# Reviewing a minibinder against a Mesorhizobium UDP binding domain

The surface this binder covers is a largely hydrophobic patch of β-strands, with a helix along one side and loops and charged side chains around the rim. It belongs to a UDP binding domain-containing protein from an unclassified Mesorhizobium. All structures and binding effects described here are computed, and none has been measured.

Target sequence: MPVVGSRILVMGAAFKENCPDLRNSKVADIVTRLKEYNAGIDIWDPWVDAQECARAFGITSMKDIPDEPYDGVIVAVGHRQFRALGVDGLQALCKTPGVIYDIKGLFRRHVTDGRF

Starting minibinder, 77 residues: GEKEEVIKEFKRFMERAKNKGVSLELAFLIFYAALFLKGMPHLKKTLKKIFKEEYGIDFDFDFETEEERRRRRRRRQ

Predicted starting complex, target first:
């Protein structure tokens, strides 16, 4: 399966932007499903408690920007630290080839491969 | 409406991923994850149909909750 062995970065785990609250976050459902397809999932969220994230999502979240690129990047929450990355910082998180999806519309449309 | 706009975005995203040499299954999975977070998981069947029609791939995946998976397994017993 082309998905097996892929590395996916999920940017944000909190329920909403600029908040450490994990309650009712739909990100958990996606993480659980992606793991079942044997995709490697990392979560970066500068707000949430890493141990709380591990208990809720089964993955210890990273507080700091990861230092390796990914096959897929999902901007799931609009934390201000993600805005501060800028275009170059965001694009550096993605491999070539790779895709970035901006769910929250945090970046202008041409910056990523897709957004709503 | 919204459905037509999602389909338009899906086709745009998938063609971009294809042109970049990204796995089409990975791209589809990422798009559907985004759609799920947007609150529109009901479009899954429509997108799977388009994916098969446009790329000839029958990719069987599902964002099934743990509860739904347990219920499905019990029915098989």
């Amino acid at each position: 399966m082309p998905v097996v062995g892929s590395r996916i970065l999920v940017m944000g785990a909190a329920f909403k932007e600029n908040c450490p609250d994990l309650r009712n976050s739909k990100v958990a459902d996606i993480v659980t499903r992606l793991k079942e397809y044997n995709a490697g999932i990392d979560i970066w969220d500068p707000w949430v408690d890493a141990q709380e994230c591990a208990r809720a999502f089964g993955i210890t979240s990273m507080k700091d920007i990861p230092d390796e690129p990914y096959d897929g990047v999902i901007v799931a929450v609009g934390h201000r630290q993600f805005r501060a990355l800028g275009v170059d910082g965001l694009q550096a998180l993605c491999k070539t080839p790779g895709v970035i999806y901006d769910i929250k519309g945090l970046f202008r449309r041409h910056v990523t491969d897709g957004r709503f | 409406g919204e459905k037509e706009e999602v389909i338009k975005e899906f086709k745009r995203f998938m063609e971009r991923a294809k042109n970049k040499g990204v796995s089409l299954e990975l791209a589809f999975l990422i798009f559907y994850a985004a759609l799920f977070l947007k609150g529109m998981p009901h479009l899954k069947k429509t997108l799977k149909k388009i994916f098969k029609e446009e790329y000839g791939i029958d990719f069987d995946f599902d964002f099934e909750t743990e509860e739904e998976r347990r219920r499905r397994r019990r029915r098989r017993q």

The binder's second helix lies across target strand residues I8, I74, Y101 and I103. Its first helix meets target V99 and D113, and a later loop runs beside target R33 and Y37. Each step changes the template, meaning the best design so far. Residues belong to the binder unless marked as the target's.

## Step 1: F59W + F61Y + F63W + R69F

This set is predicted to be neutral, so the starting design remains the template. Y61 rests on target Y37 as F61 does, W63 trades target I30 for Y37, and W59 finds no steady partner. F69 replaces a like-charge approach to target R33 with packing, while L35 loses target F116. Gains and losses may cancel.

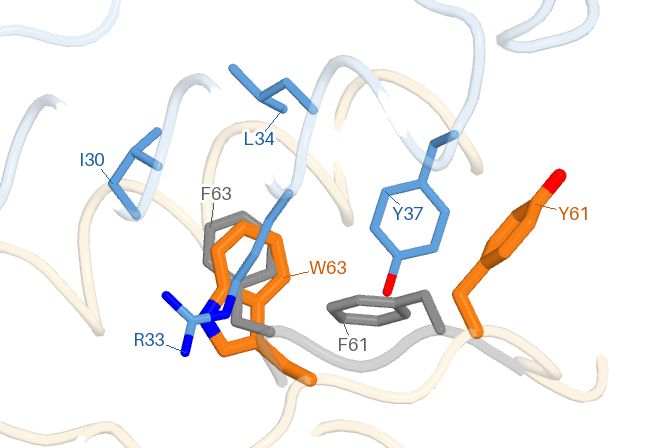
F63W and F61Y beside target I30, R33, L34 and Y37, with old side chains in gray, new ones in orange and target residues in blue. The close-ups each come from a single predicted structure, whose polar contacts are dashed; the description keeps to bonds found in a majority of the models.

## Step 2: F59Y + D62N

The variant ranks about level with the template and is not kept. Position 59 only grazes the target with either ring. N62 retains the backbone hydrogen bonds of D62 to target R33 and Y37, which may be why losing the side-chain charge matters little.

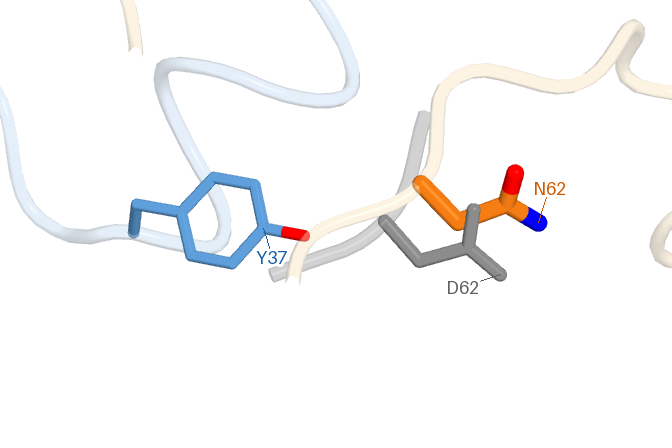
D62N next to target Y37.

## Step 3: V22L + D62N

The modelled interaction stays about the same, and the template stands. V22 lies against target P97, G98 and V99, whereas the longer leucine touches only V99 of these. N62 keeps its backbone bond to target Y37 but not to R33. These loop contacts appear to allow some rearrangement.

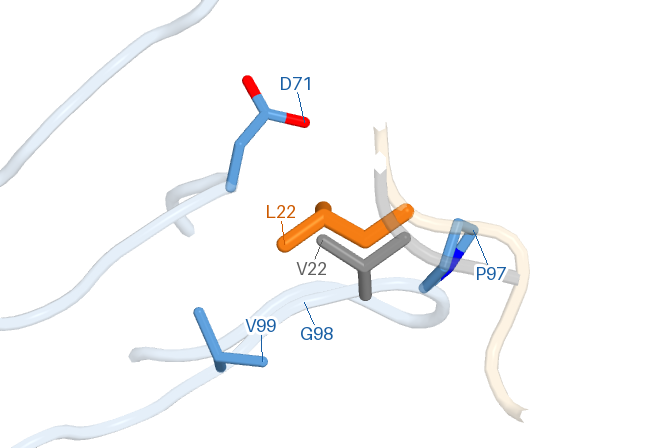
V22L near target D71, P97, G98 and V99.

## Step 4: S23N + E64D

Together these loop changes are predicted to be neutral, and neither is adopted here. N23 settles against target P2, which serine only brushes. Position 64 stays acidic and has only marginal contact with target R33 at either length.

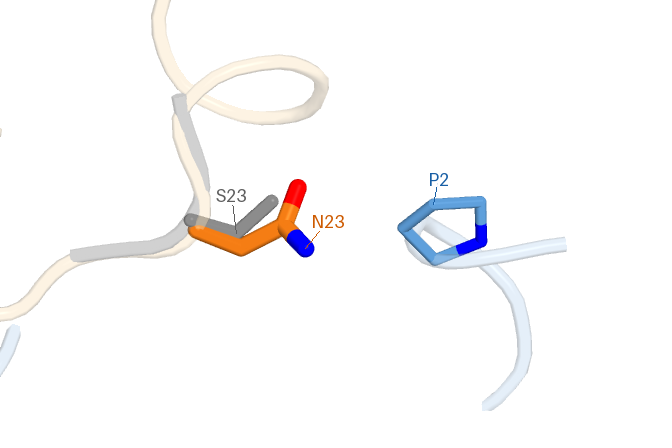
S23N beside target P2.

## Step 5: G21W + V22I + F61D + F63E

This design ranks lower and is dropped. I22 preserves valine's contacts, and W21 has no lasting contact with the target. D61 hydrogen-bonds to target Y37 and E63 forms a salt bridge with target R33, but the packing of F63 on target I30 is gone. The new polar bonds may not repay the loss of aromatic cover on the target helix.

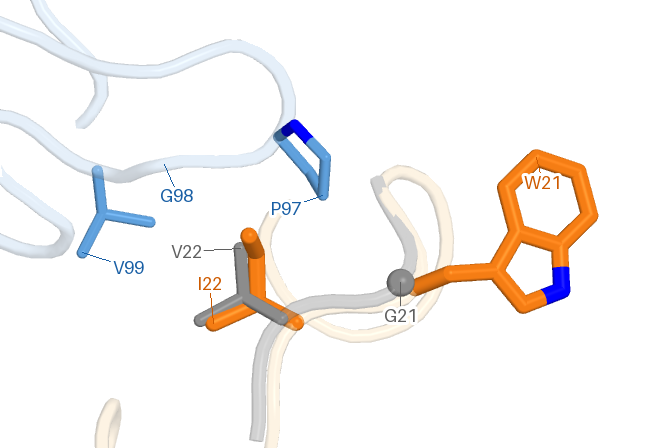
V22I and G21W by target P97, G98 and V99.

## Step 6: F13H + V22L

The modelled interaction gets much weaker, so the template is retained. F13, in the first helix, spans target V99, Y101 and D113, while the smaller, more polar histidine keeps only Y101. The binder shifts, and R16 loses its salt bridge to target D113. Since V22L is tolerated in step 3, F13H is the likelier cause.

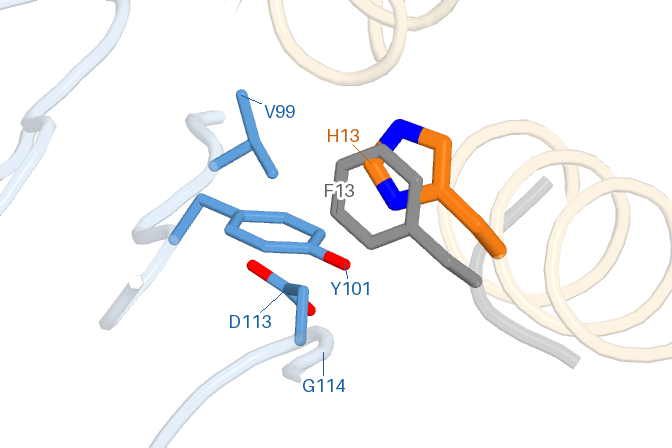
F13H among target V99, Y101, D113 and G114.

## Step 7: S23N + F28M

The pair ranks higher and becomes the template. N23 now lies against target M1 and P2 and hydrogen-bonds to the backbone of M1, a role suited to its amide. Position 28, in the second helix, has no steady target contact before or after. S23N brings no gain alongside E64D in step 4, so M28 may help indirectly, though the contacts do not show how.

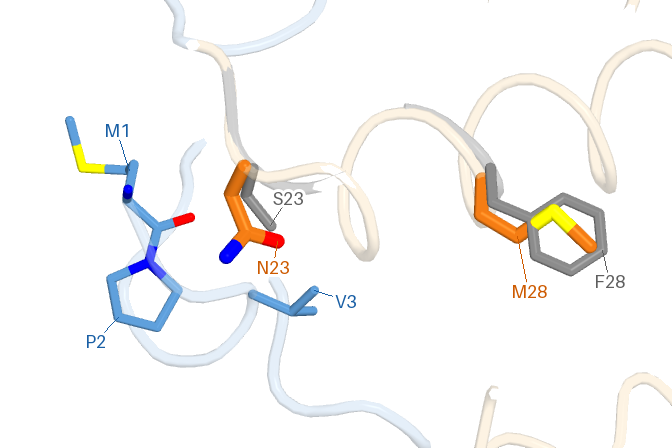
S23N and F28M with target M1, P2 and V3.

## Step 8: E9A + L26F + A33M + F61Y

This variant is expected to be a stronger binder, and all four changes enter the template. F26 keeps leucine's contacts with target S6, I8 and D71 and extends to target V3, G72 and V99. Where A33 hardly reaches the surface, M33 nestles against target I8, I30, L34 and I74.

A9 gives up glutamate's salt bridge to target R109 and its contacts with target R115, touching target F116 instead. Y61 keeps the partners of F61. Fuller hydrophobic packing beneath the second helix is a plausible explanation, but no single change is isolated.

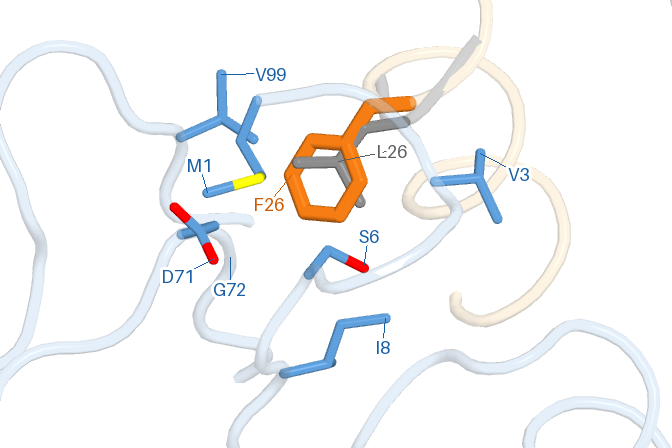
L26F amid target V3, S6, I8, D71, G72 and V99.

## Step 9: F26L + A34W

The combination is predicted to be strongly deleterious and is discarded. L26 retains only target I8 and D71. W34 meets the same target residues as alanine, Y101, I103 and F116, while binder I30 loses target I8 and V99. The bulky indole may prop the helix away from the strands, compounding the loss of the ring at 26.

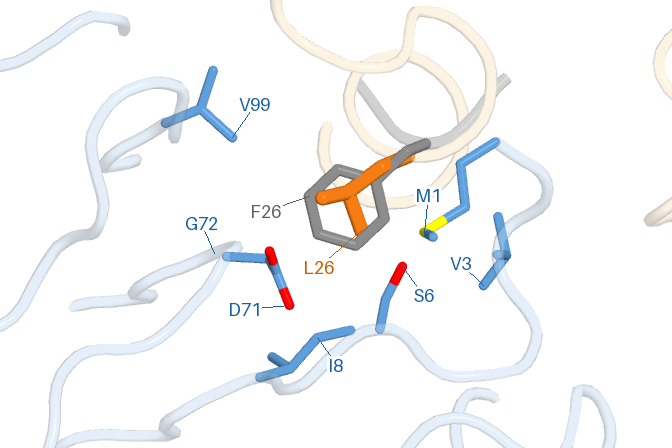
F26L amid target V3, S6, I8, D71, G72 and V99.

## Step 10: F13L + A34R

This variant ranks far lower, leaving the template in place. It cannot be placed reliably on the target, so its contacts are unknown. In the template, F13 and A34 both touch target Y101. Removing the ring while forcing a long, charged side chain into alanine's hydrophobic site could disrupt that shared patch.

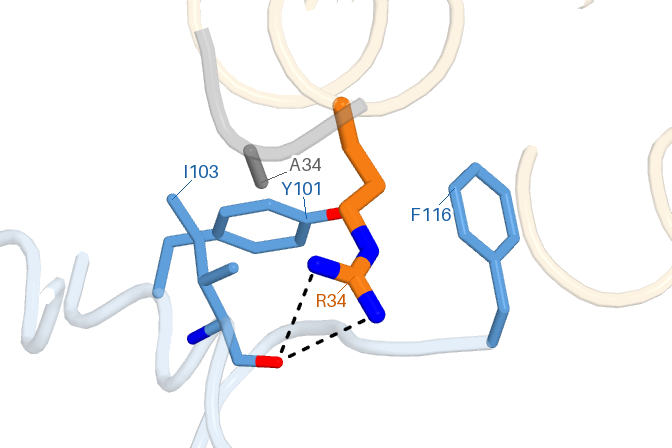
A34R with target Y101, I103 and F116.

## Step 11: R16D + G21S + F26M + G39N

A much weaker binder is expected, and the set is rejected. D16 loses arginine's packing and salt bridge with target D113, whose charge it now shares. M26 misses target V3 and V99, both within reach of phenylalanine. Loop positions 21 and 39 have little target contact either way, so 16 and 26 are the clearer suspects, although replacing glycines could also strain the loops.

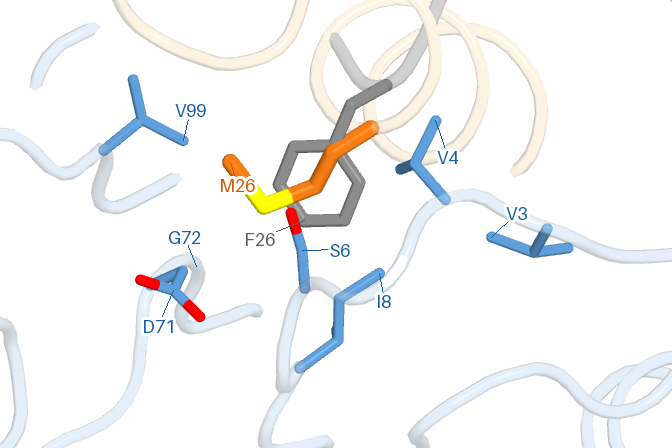
F26M near target V3, S6, I8, D71, G72 and V99.

## Step 12: F36I + E64D

The ranking is essentially unchanged, and the template stays. I36 sits more closely against target K26 and I30 than phenylalanine does. The backbone hydrogen bond at 64 moves from target D29 to R33, and E66 gains a salt bridge to that arginine. R69 also approaches it with a like charge, and L29 loses target L34, perhaps offsetting the gains.

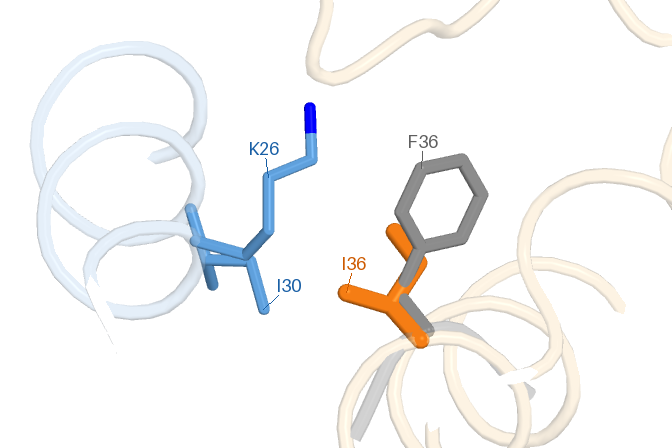
F36I beside target K26 and I30.

## Step 13: K20R + L37M

These changes are predicted to be neutral and are not carried forward. R20 preserves the salt bridge to target D113 but lacks lysine's hydrogen bond to the backbone of target G98. M37 keeps target I103 and exchanges target I30 for V10. Conserving charge at one site and hydrophobicity at the other seems sufficient.

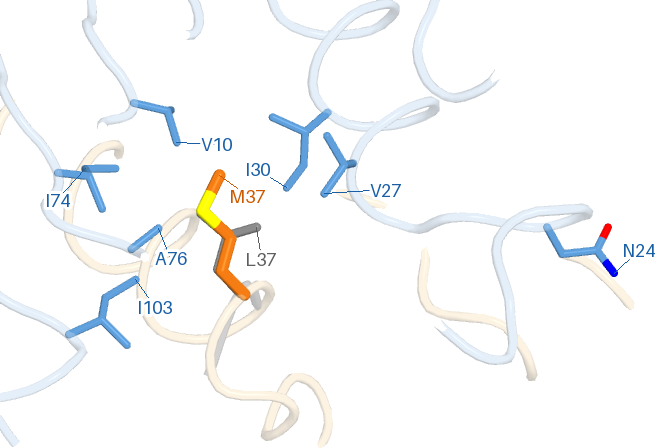
L37M among target V10, V27, I30, I74 and I103.

## Step 14: V6H + M33P + L37E + F63K

The modelled interaction becomes far weaker, and the set is dropped. Of methionine's partners, P33 keeps only target I30, and proline is also liable to distort the helix. E37 forms a salt bridge with target K104 but brings a charge against hydrophobic target I103. K63 loses the ring's hold on target I30 and R33, while H6 gains packing on target F116. Several of these changes could share the cost.

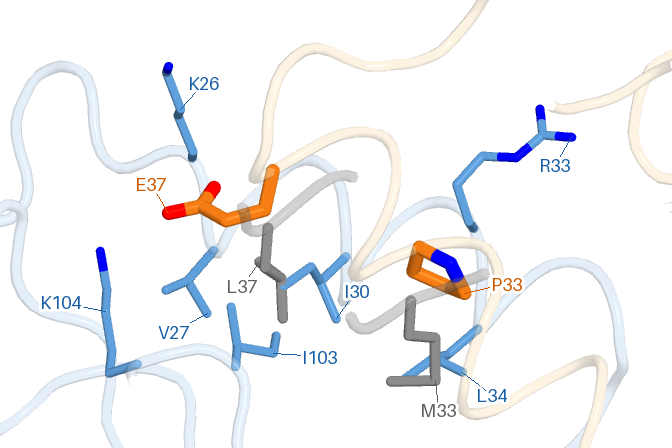
L37E and M33P near target I30, L34, I103 and K104.

## Step 15: A9D + N23L + F36M + Y61R

The result ranks below the template and is set aside. D9 only skims target F116 and forms no salt bridge with nearby target R109. R61 loses tyrosine's packing on target V3 and Y37, and the D62 backbone bond to target Y37 disappears too. L23 still covers target M1 and P2 and M36 remains peripheral, which points tentatively to positions 9 and 61.

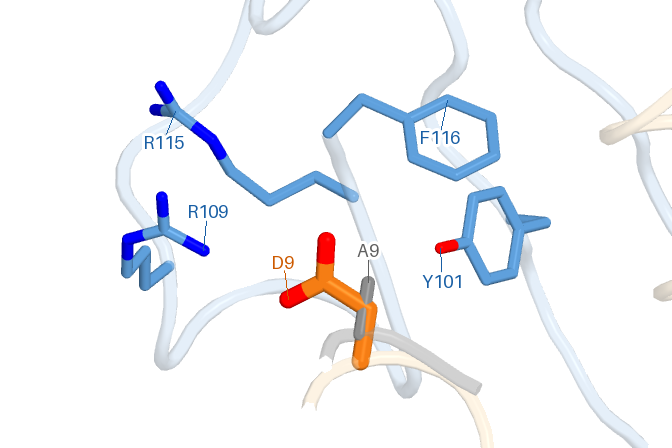
A9D near target Y101, R109, R115 and F116.

## Step 16: F13V + A17K

This pair is predicted to be highly deleterious and is not kept. V13 touches target D113 but falls short of target V99 and Y101. Unlike alanine, K17 forms a salt bridge with target D113, bonds to the backbone of target G98 and leans on target V99. These additions apparently cannot replace the ring, or the lysine carries its own cost by crowding R16 and K20.

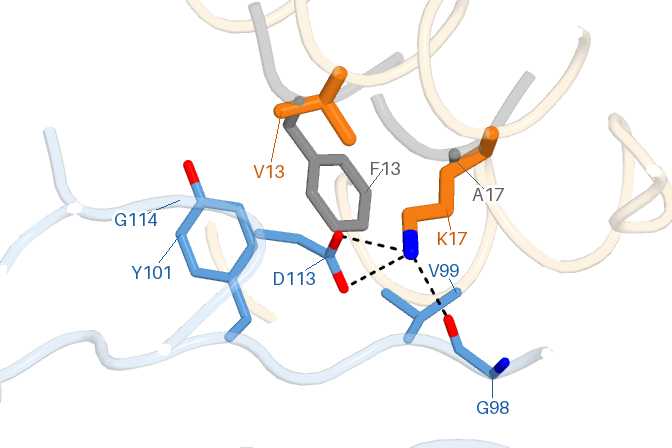
F13V and A17K by target G98, V99, Y101 and D113.

## Step 17: K20M + L35F

The design is expected to be a weaker binder, so the template holds. M20 still lies against target D113 but cannot make lysine's salt bridge or its hydrogen bond to target G98. Position 35 scarcely meets target F116 with either side chain. Given that arginine is tolerated at 20, the missing positive charge is the likely reason.

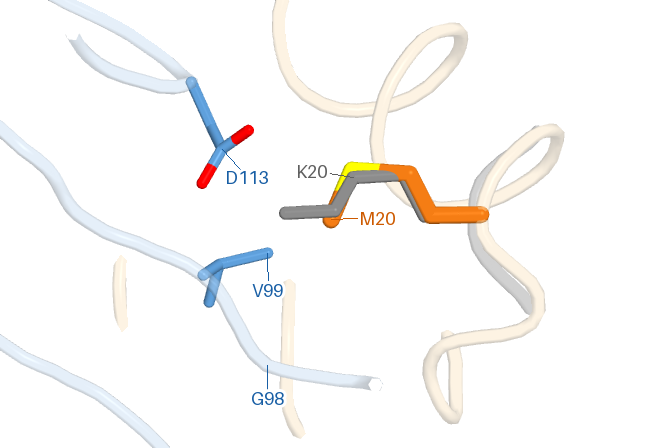
K20M beside target G98, V99 and D113.

## Step 18: A9E + M33A + F36H + Y61F

The modelled interaction gets weaker, and the changes are rejected. They reverse step 8 except for F26, and add a histidine that touches target I30. E9 regains its salt bridge to target R109 and F61 keeps tyrosine's partners, but A33 loses target I8, L34 and I74. This supports a contribution from M33 without isolating it.

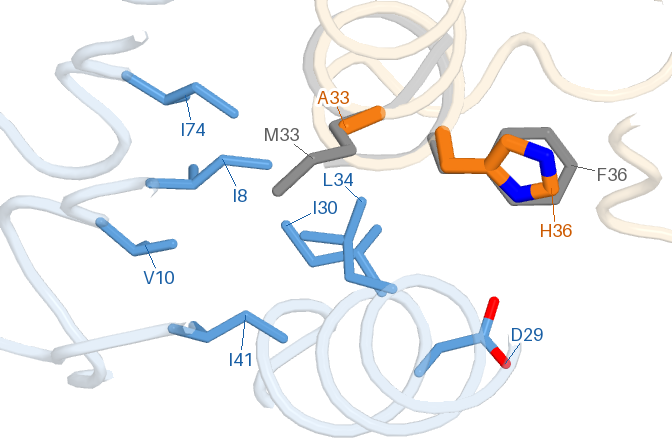
M33A and F36H near target I8, D29, I30, L34 and I74.

## Step 19: K38E + F63V

The pair ranks lower and is not adopted. E38 stays against target I103 and F116 and adds a salt bridge to target K104, while V63 still touches target I30 and R33. The contacts do not clearly explain the decline. Valine may bury less surface than phenylalanine, and A9 also loses target F116.

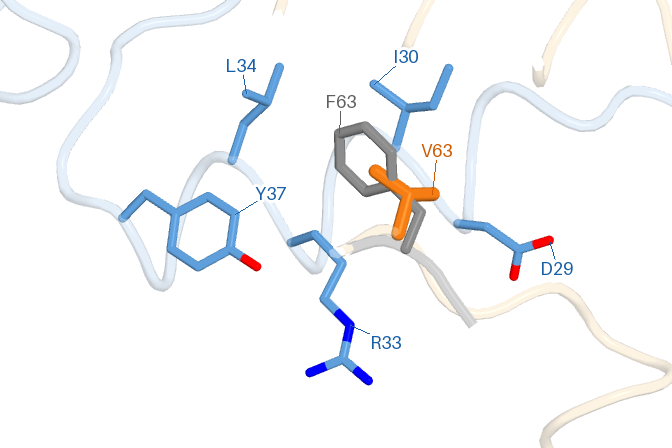
F63V alongside target D29, I30, R33, L34 and Y37.

## The final design: E9A + S23N + L26F + F28M + A33M + F61Y

The best design is the template from step 8, which includes the changes from step 7. It ranks far higher than the starting design, and its interface is predicted with confidence.

Final sequence: GEKEEVIKAFKRFMERAKNKGVNLEFAMLIFYMALFLKGMPHLKKTLKKIFKEEYGIDFDYDFETEEERRRRRRRRQ

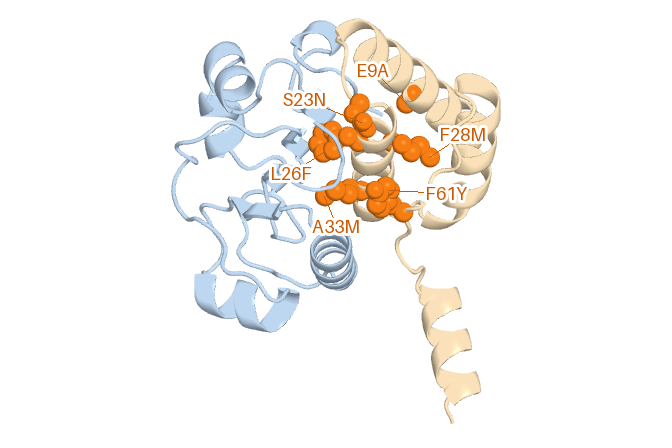
The whole final complex, with the target in pale blue, the binder in pale orange and side chains that differ from the start as orange spheres.

## What this target wants from a binder

The predictions favor a second helix that fits closely over the target's hydrophobic strands. That means an aromatic ring at 26 reaching target V3, I8 and V99, a long nonpolar side chain at 33 against target L34 and I74, and a small residue at 34. Binder L29, I30 and F31 complete this face, with leucine or methionine at 37.

On the first helix, they favor phenylalanine at 13, over target V99 and Y101, and positive charges at 16 and 20 beside target D113. In the loops, the preferred designs keep aromatics at 61 and 63 against the target helix, and N23, which enters together with M28, at the target's N-terminus. Conservative changes at 22, 59, 62 and 64 appear to be tolerated.

Because every step combines changes, these assignments are inferences. The predictions argue against smaller side chains at 13, 26 or 33, bulk at 34, proline in the second helix, and charged residues at 37, 61 or 63. They also discourage trading hydrophobic packing for a salt bridge: steps 5, 14, 16 and 18 each make that exchange, and each ranks lower.